# Substitutions in a helical minibinder against a DUF342 domain-containing protein

The site on this DUF342 domain-containing protein from Desulfovibrionaceae posed a problem of mixed chemistry. Leucine, valine and phenylalanine side chains lay along a helical surface among charged and polar neighbors, so a binder had to cover the oily patches without stranding the charges beside them.

Target sequence: MTNADESKSVSPVEQGEKRLSDDVNVLEAEVAQMTLEREKAIQSIRDLREAEDPVKKIYHHEEIFQAQQLKLRLDVEIKFRTNKINRINLGMEEMETSPGLSKGFLF

Starting binder, 76 residues: PSLKEIVKEIAEETGEEPSEVALKIFLASERALQRIIRRAKRAGFSKREIRRLVNAAADFQEEFMYGLIGAVEELQ

Modelled complex:
Amino acid sequence: MTNADESKSVSPVEQGEKRLSDDVNVLEAEVAQMTLEREKAIQSIRDLREAEDPVKKIYHHEEIFQAQQLKLRLDVEIKFRTNKINRINLGMEEMETSPGLSKGFLF
Amino acid sequence: PSLKEIVKEIAEETGEEPSEVALKIFLASERALQRIIRRAKRAGFSKREIRRLVNAAADFQEEFMYGLIGAVEELQ
Repeated sequence: MTNADESKSVSPVEQGEKRLSDDVNVLEAEVAQMTLEREKAIQSIRDLREAEDPVKKIYHHEEIFQAQQLKLRLDVEIKFRTNKINRINLGMEEMETSPGLSKGFLF
Repeated sequence: PSLKEIVKEIAEETGEEPSEVALKIFLASERALQRIIRRAKRAGFSKREIRRLVNAAADFQEEFMYGLIGAVEELQ
């Protein structure tokens, strides 16, 4: 008998979100939705920072951190999808050049 | 040094938030992978080999960035 709590099992969302659709229309819809959520996260960070008062020792560190983490995840997921849209639109299997190959490098 | 330590150190030196540093690291990794693909094209890799390299690079970048996101979470 397994009473392993599925609350710790990775939801299909984590694996489904890491595996990107091959349909440009789906990718574009996901980017649009994620962009709206990113804007909400940015606004939440602003509102939380405005509500802080160091003199009265009112802080929202955990909430700000979580909103920043959400924004980072959204920035990354949007980029993965826009890059894939570019690969599909440029016909990656027949691609001669890629306009996006001039970005920075890090170790 | 761990990714957590690298992000923390850069954030402290620049005054940027750890999440902003992580995004910059992500974008730099993208440029590095694109450079590798460009060099492979110039070295005469076939279209099929380039497709496989691009797919592998995308997979690596996803794993790298989810690890980096986790490292940022550990900073608080």

All structures and outcomes here were computed, not measured, with each sequence change judged by how a structure prediction model rated the interface.

The starting binder used its second and third helices. From the second, Phe26 lay against the target's Val76, Lys79 and Phe80, while Glu30 formed a salt bridge with target Lys79 and a hydrogen bond with Asn83. From the third, Gln61, Glu62, Met65 and Tyr66 gathered around the target's Phe80, and Ile69 met its Leu72 and Arg73. Each variant was made from, and compared with, the best design up to that point, called the current lead. Substitutions always refer to the binder.

## A22D, A32K, M65S and I69V

Together, A22D, A32K, M65S and I69V were computed to be strongly unfavorable. The model could not place the variant with confidence. Binder Ala22 had rested on target Leu72, Met65 on target Val76 and Phe80, and Ile69 on target Leu72 and Arg73, while Ala32 had no consistent partner. Adding a charge and shortening two hydrophobic side chains plausibly spoiled this nonpolar face, though no single substitution could be blamed.

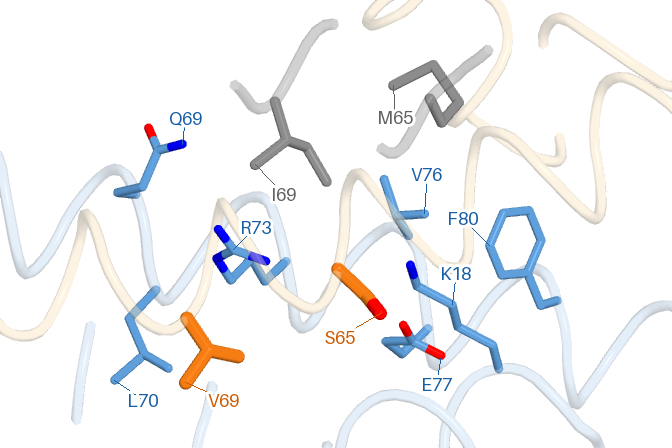
I69V and M65S overlaid on the earlier pose, with old side chains in gray, new ones in orange and target residues, including Arg73, Val76 and Phe80, in blue. Here and below, any dashes link polar atoms that lie close in one sampled model; the text goes by what most predictions agree on, which may be fewer bonds.

## N55L

N55L, in the third helix, made the binder more likely to bind, by the model. Asn55 had made no lasting contact with the target, and the leucine only grazed target Arg87. Binder Gln61 meanwhile lost its contact with target Phe80. These changes did little to explain the gain, although leucine's greater preference for helices may have helped. The variant became the current lead.

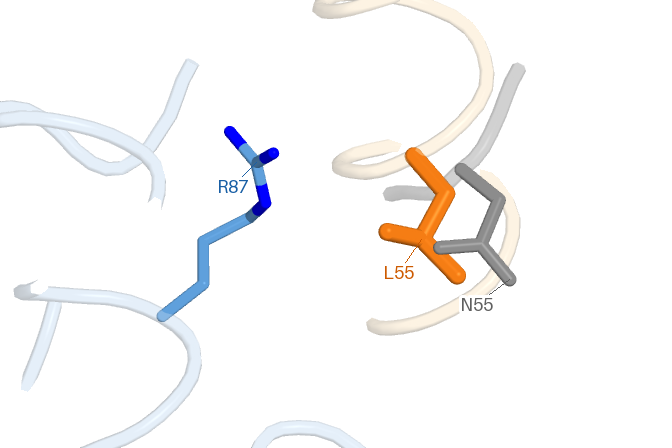
N55L beside the target's Arg87.

## S29A

The model was indifferent to S29A. Neither serine nor alanine at this second-helix position engaged the target, which suggested that the hydroxyl had no interface role. Elsewhere, binder Gln61 regained target Phe80, while binder Ala22 and Tyr66 lost their packing against target Leu72 and Arg19, respectively. Ser29 was retained.

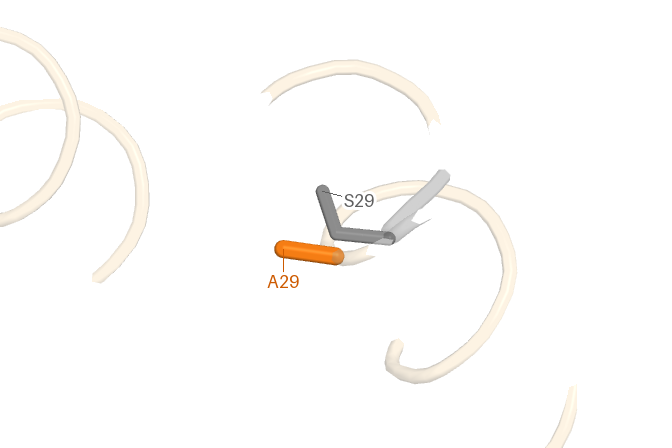
S29A, with no target residue near enough to be drawn.

## E17D

E17D was computed to be neutral. In the binder loop before the second helix, Glu17 had leaned on target Gln68. The shorter aspartate kept that contact, added a hydrogen bond to it and formed a salt bridge with target Arg49. Polar bonds at an exposed edge compete with water, which may be why they brought no net benefit. The current lead stood.

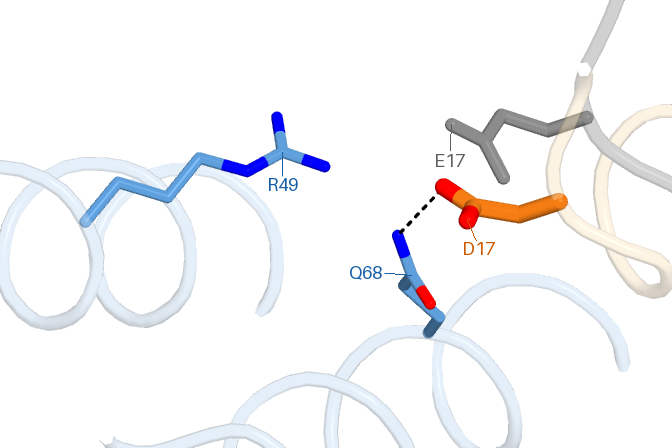
E17D with the target's Arg49 and Gln68.

## A57P

With A57P, the binder was far less likely to bind, by the model. Ala57 had sat within the third helix against Phe107, the last residue of the target's tail, and the proline variant had no reliable pose. Proline lacks the amide hydrogen needed for helical hydrogen bonding, so it probably distorted a helix that carried much of the interface.

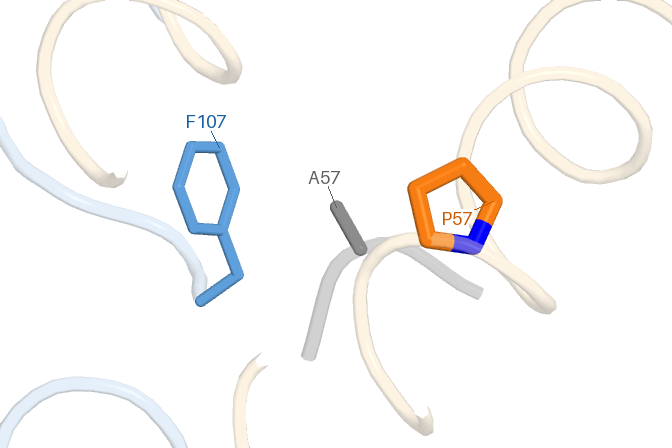
A57P superimposed on the earlier pose, next to target Phe107.

## E17Q, L27W, L33W and V54E

The combination of E17Q, L27W, L33W and V54E was computed to be highly unfavorable. No dependable complex emerged. Binder Leu33 and Val54 had contacted the target's Phe107 and Leu106, respectively, so a bulky tryptophan and a carboxylate may have been poor replacements beside that hydrophobic tail. Binder Glu17 had touched target Gln68, and Leu27 had no steady partner. The individual effects remained unresolved.

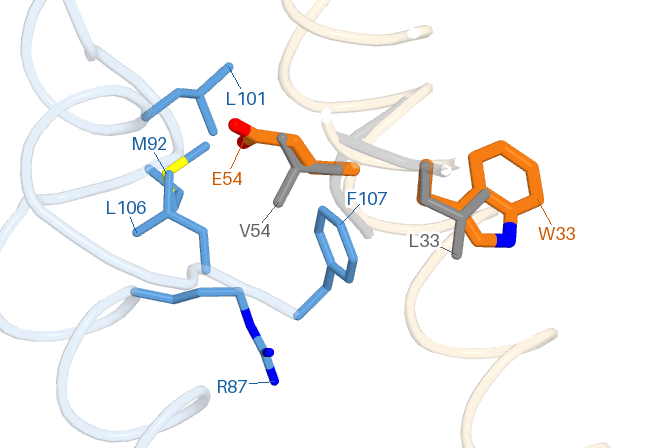
V54E and L33W placed on the earlier pose, near target Arg87, Leu106 and Phe107.

## F26D, A57E, V72I and E73S

Binding became much less likely, by the model, with F26D, A57E, V72I and E73S. The binder's position was again uncertain. Acids replaced binder Phe26, which had covered target Lys79 and Phe80, and Ala57, which had met target Phe107. Burying carboxylates against aromatic rings is generally costly and was a plausible cause. However, the variant also altered binder Val72, beside target Gln69 and Leu72, and removed the acid that paired with target Arg73.

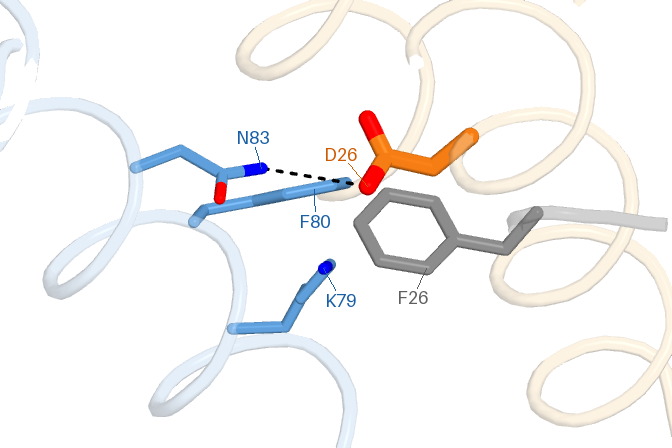
F26D with the target's Lys79, Phe80 and Asn83.

## F45Y, A58E, Y66I and I69T

A large unfavorable effect was computed for F45Y, A58E, Y66I and I69T. The model found no convincing placement. Binder Tyr66 had lain on target Phe80 and hydrogen-bonded to target Arg19 and Glu77, bonds that an isoleucine side chain cannot make. Threonine brought polarity where binder Ile69 had covered target Leu72, Arg73 and Val76, and glutamate brought charge where Ala58 had met target Phe107. Any of these could have contributed, as could the change at Phe45, a loop residue without steady target contact.

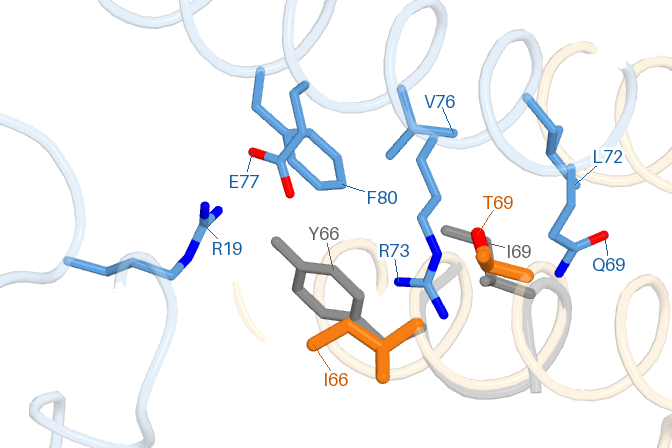
I69T and Y66I overlaid on the earlier pose, with target Arg19, Leu72, Val76, Glu77 and Phe80.

## S19D, L33A, R39K and Q61M

S19D, L33A, R39K and Q61M left the binder less likely to bind, by the model. Binder Asp19 kept serine's contacts with target Gln68 and Leu72, Ala33 still reached target Phe107, and position 39 stayed clear of the target. Binder Met61, however, only brushed target Phe80, whereas the glutamine had packed against Phe107. Binder Gln34 also lost target Phe105, and binder Glu17 lost target Gln68. A looser hold on the target's tail was one possible explanation.

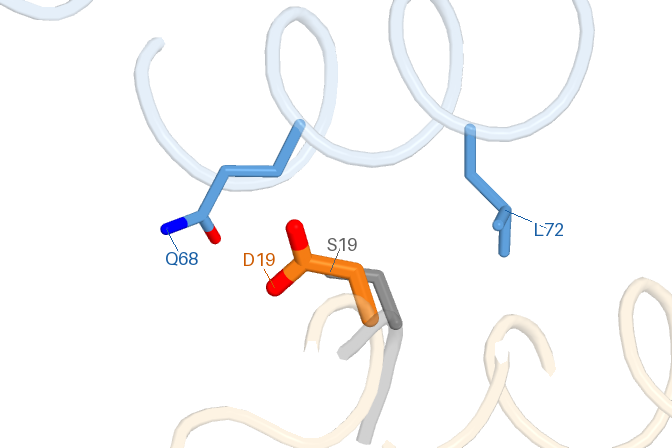
S19D alongside the target's Gln68 and Leu72.

## E62T

E62T alone was computed to be sharply unfavorable. Threonine still touched target Phe80, as glutamate had, but other contacts disappeared: binder Ala22 with target Leu72, binder Gln61 with target Phe107, and the hydrogen bond from binder Tyr66 to target Arg19. A short, beta-branched side chain suits a helix less well and may have unsettled its neighbors. The current lead still carried only N55L.

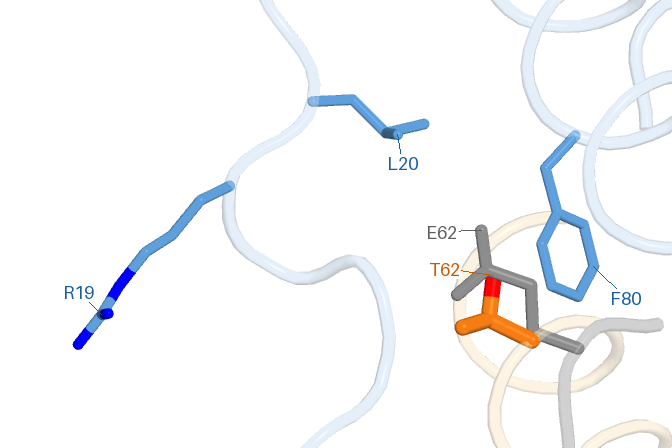
E62T near the target's Arg19, Leu20 and Phe80.

## R51K

R51K left the computed likelihood of binding essentially unchanged. Binder Arg51, early in the third helix, had lain against target Met92. Lysine preserved that contact and the positive charge, and added a hydrogen bond to the Met92 backbone. The two long, basic side chains appeared interchangeable here, and arginine stayed.

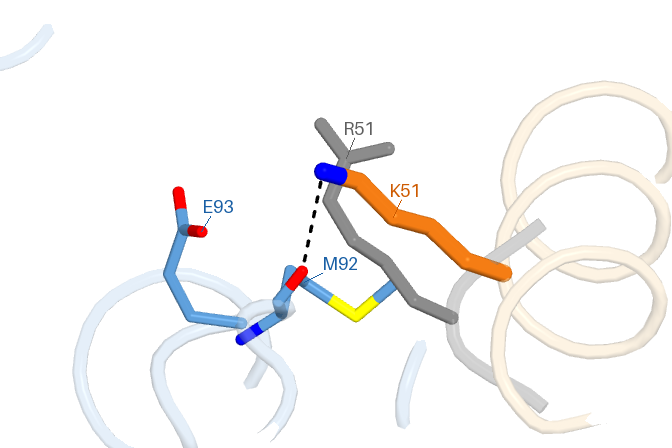
R51K with the target's Met92 and Glu93.

## V7I, M65G, G67A and G70K

As a group, V7I, M65G, G67A and G70K were computed to be favorable. Only binder position 65 contacted the target, and glycine scarcely touched the Val76 and Phe80 that methionine had covered. Binder Phe26 now reached target Val76, binder Gln61 regained target Phe80, and binder Glu17 formed a salt bridge with target Arg49, although binder Tyr66 lost target Arg19.

Removing the methionine may have let the helices settle differently against the target, and replacing the glycines at 67 and 70 may have stiffened the third helix. Neither idea was tested separately, nor was V7I in the first helix. All four substitutions entered the current lead.

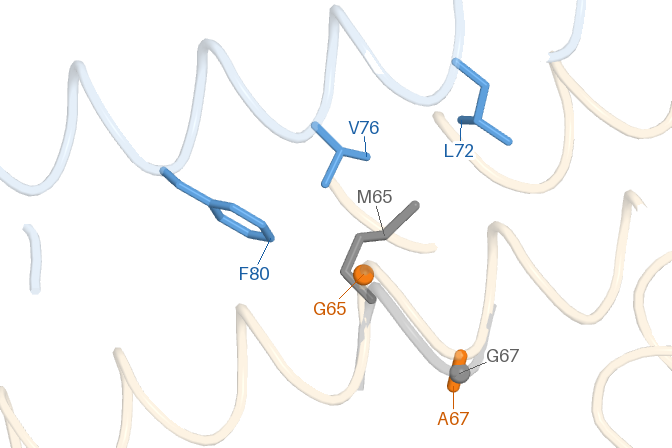
M65G and G67A with the target's Leu72, Val76 and Phe80.

## S19D

On its own, S19D made the binder neither more nor less likely to bind, by the model. At the start of the second helix, aspartate met target Gln68 and Leu72 just as serine had. This suggested that the earlier setback involving S19D came from its companions, though the lead had changed in between. Serine was kept.

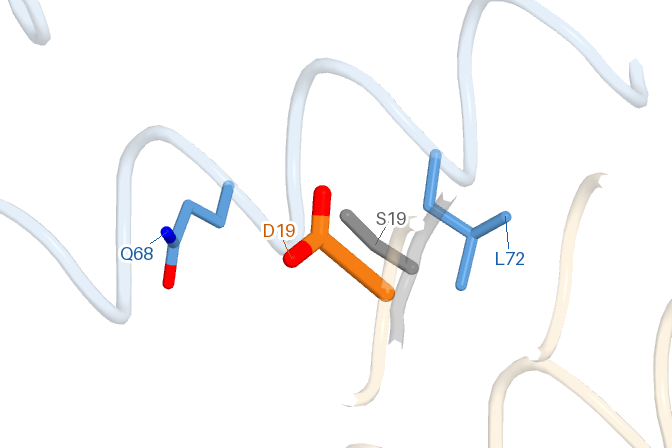
S19D as a single substitution, beside target Gln68 and Leu72.

## E62Q

No appreciable effect was computed for E62Q. Glutamine maintained the contact with target Phe80, and also packed against target Lys18 and hydrogen-bonded to its backbone. Set beside the threonine result from the previous lead, this implied that binder position 62 depended more on a long side chain, unbranched near the backbone, than on negative charge. Glu62 remained.

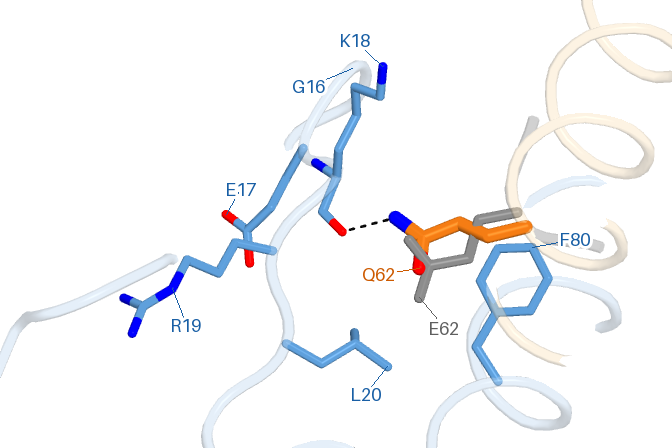
E62Q between target Phe80 and the target loop from Gly16 to Leu20.

## F26H, E30A, Q34I and Q61H

The variant carrying F26H, E30A, Q34I and Q61H was less likely to bind, by the model. It adopted a different pose, in which binder positions 26, 30 and 34 had no stable contacts and His61 merely skimmed target Phe65. Gone were Phe26's cover of target Val76, Lys79 and Phe80, Glu30's salt bridge to target Lys79, and Gln34's contact with target Phe107. So were the hydrogen bonds from binder Glu30 and Gln61 to target Asn83. These residues appeared to position the binder collectively.

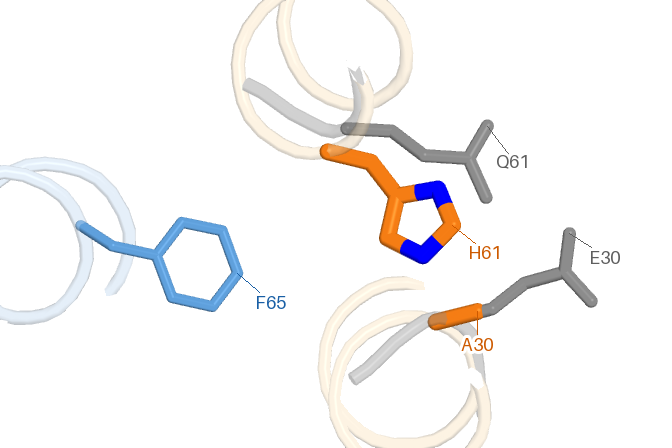
Q61H and E30A, with the old binder superimposed on the new pose and target Phe65 drawn.

## K41I, R51W, A58Y and E73H

K41I, R51W, A58Y and E73H were jointly computed to be unfavorable. The first three gained packing: binder Ile41 on target Leu101, Trp51 on target Arg87 and Gly91, and Tyr58 on target Glu17, Asn83 and Phe107. Binder His73 stayed as marginal as the glutamate had become. However, binder Gln61 lost target Phe80 and Asn83, and binder Tyr66 lost target Gly16. The bulky Tyr58 may have crowded Gln61, one helical turn away, trading central contacts for peripheral ones.

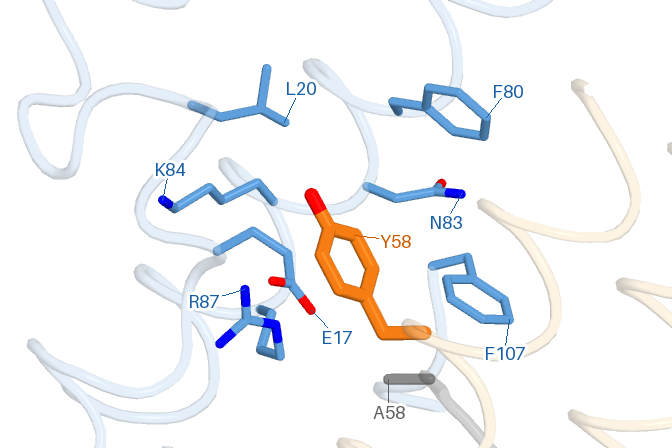
A58Y among target residues including Glu17, Phe80, Asn83 and Phe107.

## V54I

V54I was neutral in the model. Binder Val54 had touched target Arg87 and Phe107, and isoleucine kept Arg87 while exchanging Phe107 for Leu106. The target's tail seemed to accommodate either branched hydrophobic residue, and the extra carbon was not carried forward.

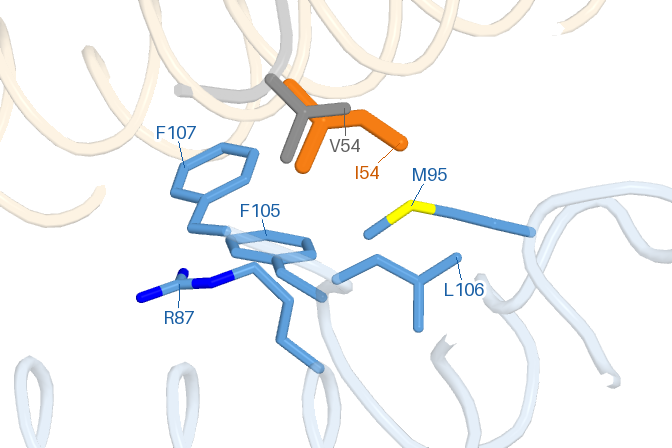
V54I with the target's Arg87, Leu106 and Phe107.

## E20R, Q61E, V72I and E73A

By the model, E20R, Q61E, V72I and E73A made binding far less likely. Binder Glu61 formed a salt bridge with target Arg87 in place of glutamine's contacts with target Phe80, Asn83 and Phe107, and the pose shifted. Binder Ile72 kept only target Leu72, losing Phe65 and Gln69, while Arg20 and Ala73 had no regular partners. Binder Leu33 also left target Phe107, and binder Ile69 lost its backbone hydrogen bond to target Gln69. The new ion pair may have drawn the binder out of register, but Q61E was never tested alone.

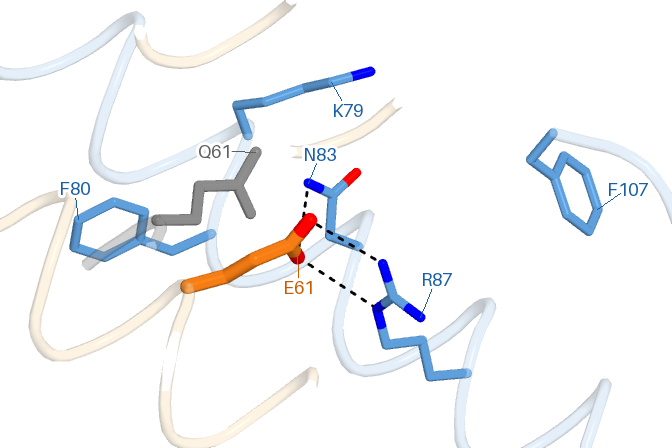
Q61E with the target's Phe80, Asn83, Arg87 and Phe107.

## V72L

The computed outcome of V72L was about even with the current lead. Near the end of the third helix, leucine touched the same target residues as valine: Phe65, Gln69 and Leu72. Binder Leu23 gained target Leu72 as Ser19 lost it, and binder Ile69 lost its backbone hydrogen bond to target Gln69. The larger side chain apparently rearranged the packing without improving it, so valine stayed.

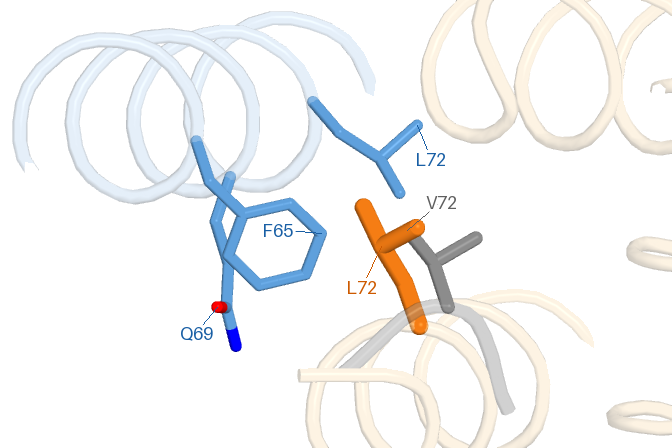
V72L against the target's Phe65, Gln69 and Leu72.

## The resulting design

The best design overall combined N55L with V7I, M65G, G67A and G70K. It was far more likely to bind than the starting binder, by the model, and its interface was predicted with confidence.

Final binder sequence: PSLKEIIKEIAEETGEEPSEVALKIFLASERALQRIIRRAKRAGFSKREIRRLVLAAADFQEEFGYALIKAVEELQ

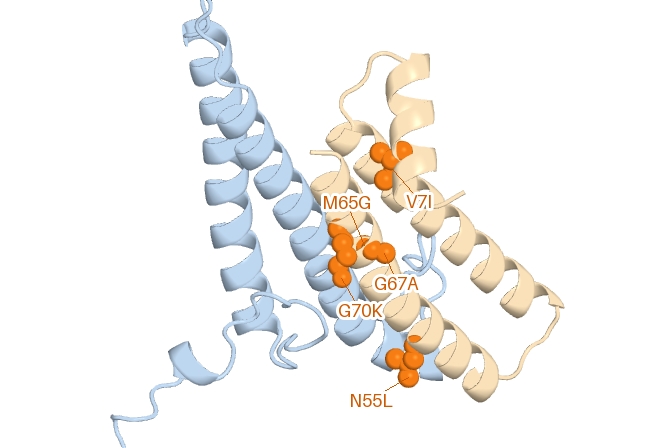
The whole final complex, with the target in pale blue, the binder in pale orange and side chains that differ from the start as orange spheres.

## What this target wants from a binder

The predictions favored nonpolar cover along the target's Leu72, Val76 and Phe80, supplied by the binder's small Ala22, aromatic Phe26 and Tyr66, and aliphatic Ile69. Binder position 72 accepted valine or leucine beside target Phe65, and position 65 did not need a large side chain. A second cluster, binder Leu33, Gln34, Ile37, Val54 and Ala57, held the target's terminal Phe107.

The preferred designs also served the polar groups between these patches. They kept an acid at binder position 30 for target Lys79 and Asn83, a neutral amide at 61 for target Asn83 and the flanking phenylalanines, and the Tyr66 hydroxyl near target Glu77. Most of these preferences rested on contacts and grouped substitutions, so they were less certain than those from single changes.

The clearest things to avoid were proline at binder position 57 and threonine at 62, where glutamate and glutamine both served. Variants that put acids against the hydrophobic patches or added bulk around position 58 also fared poorly, and extra polar bonds at the rim brought no computed gain by themselves. The predictions favored preserving the central contacts while refining the third helix, where most of the retained substitutions lay.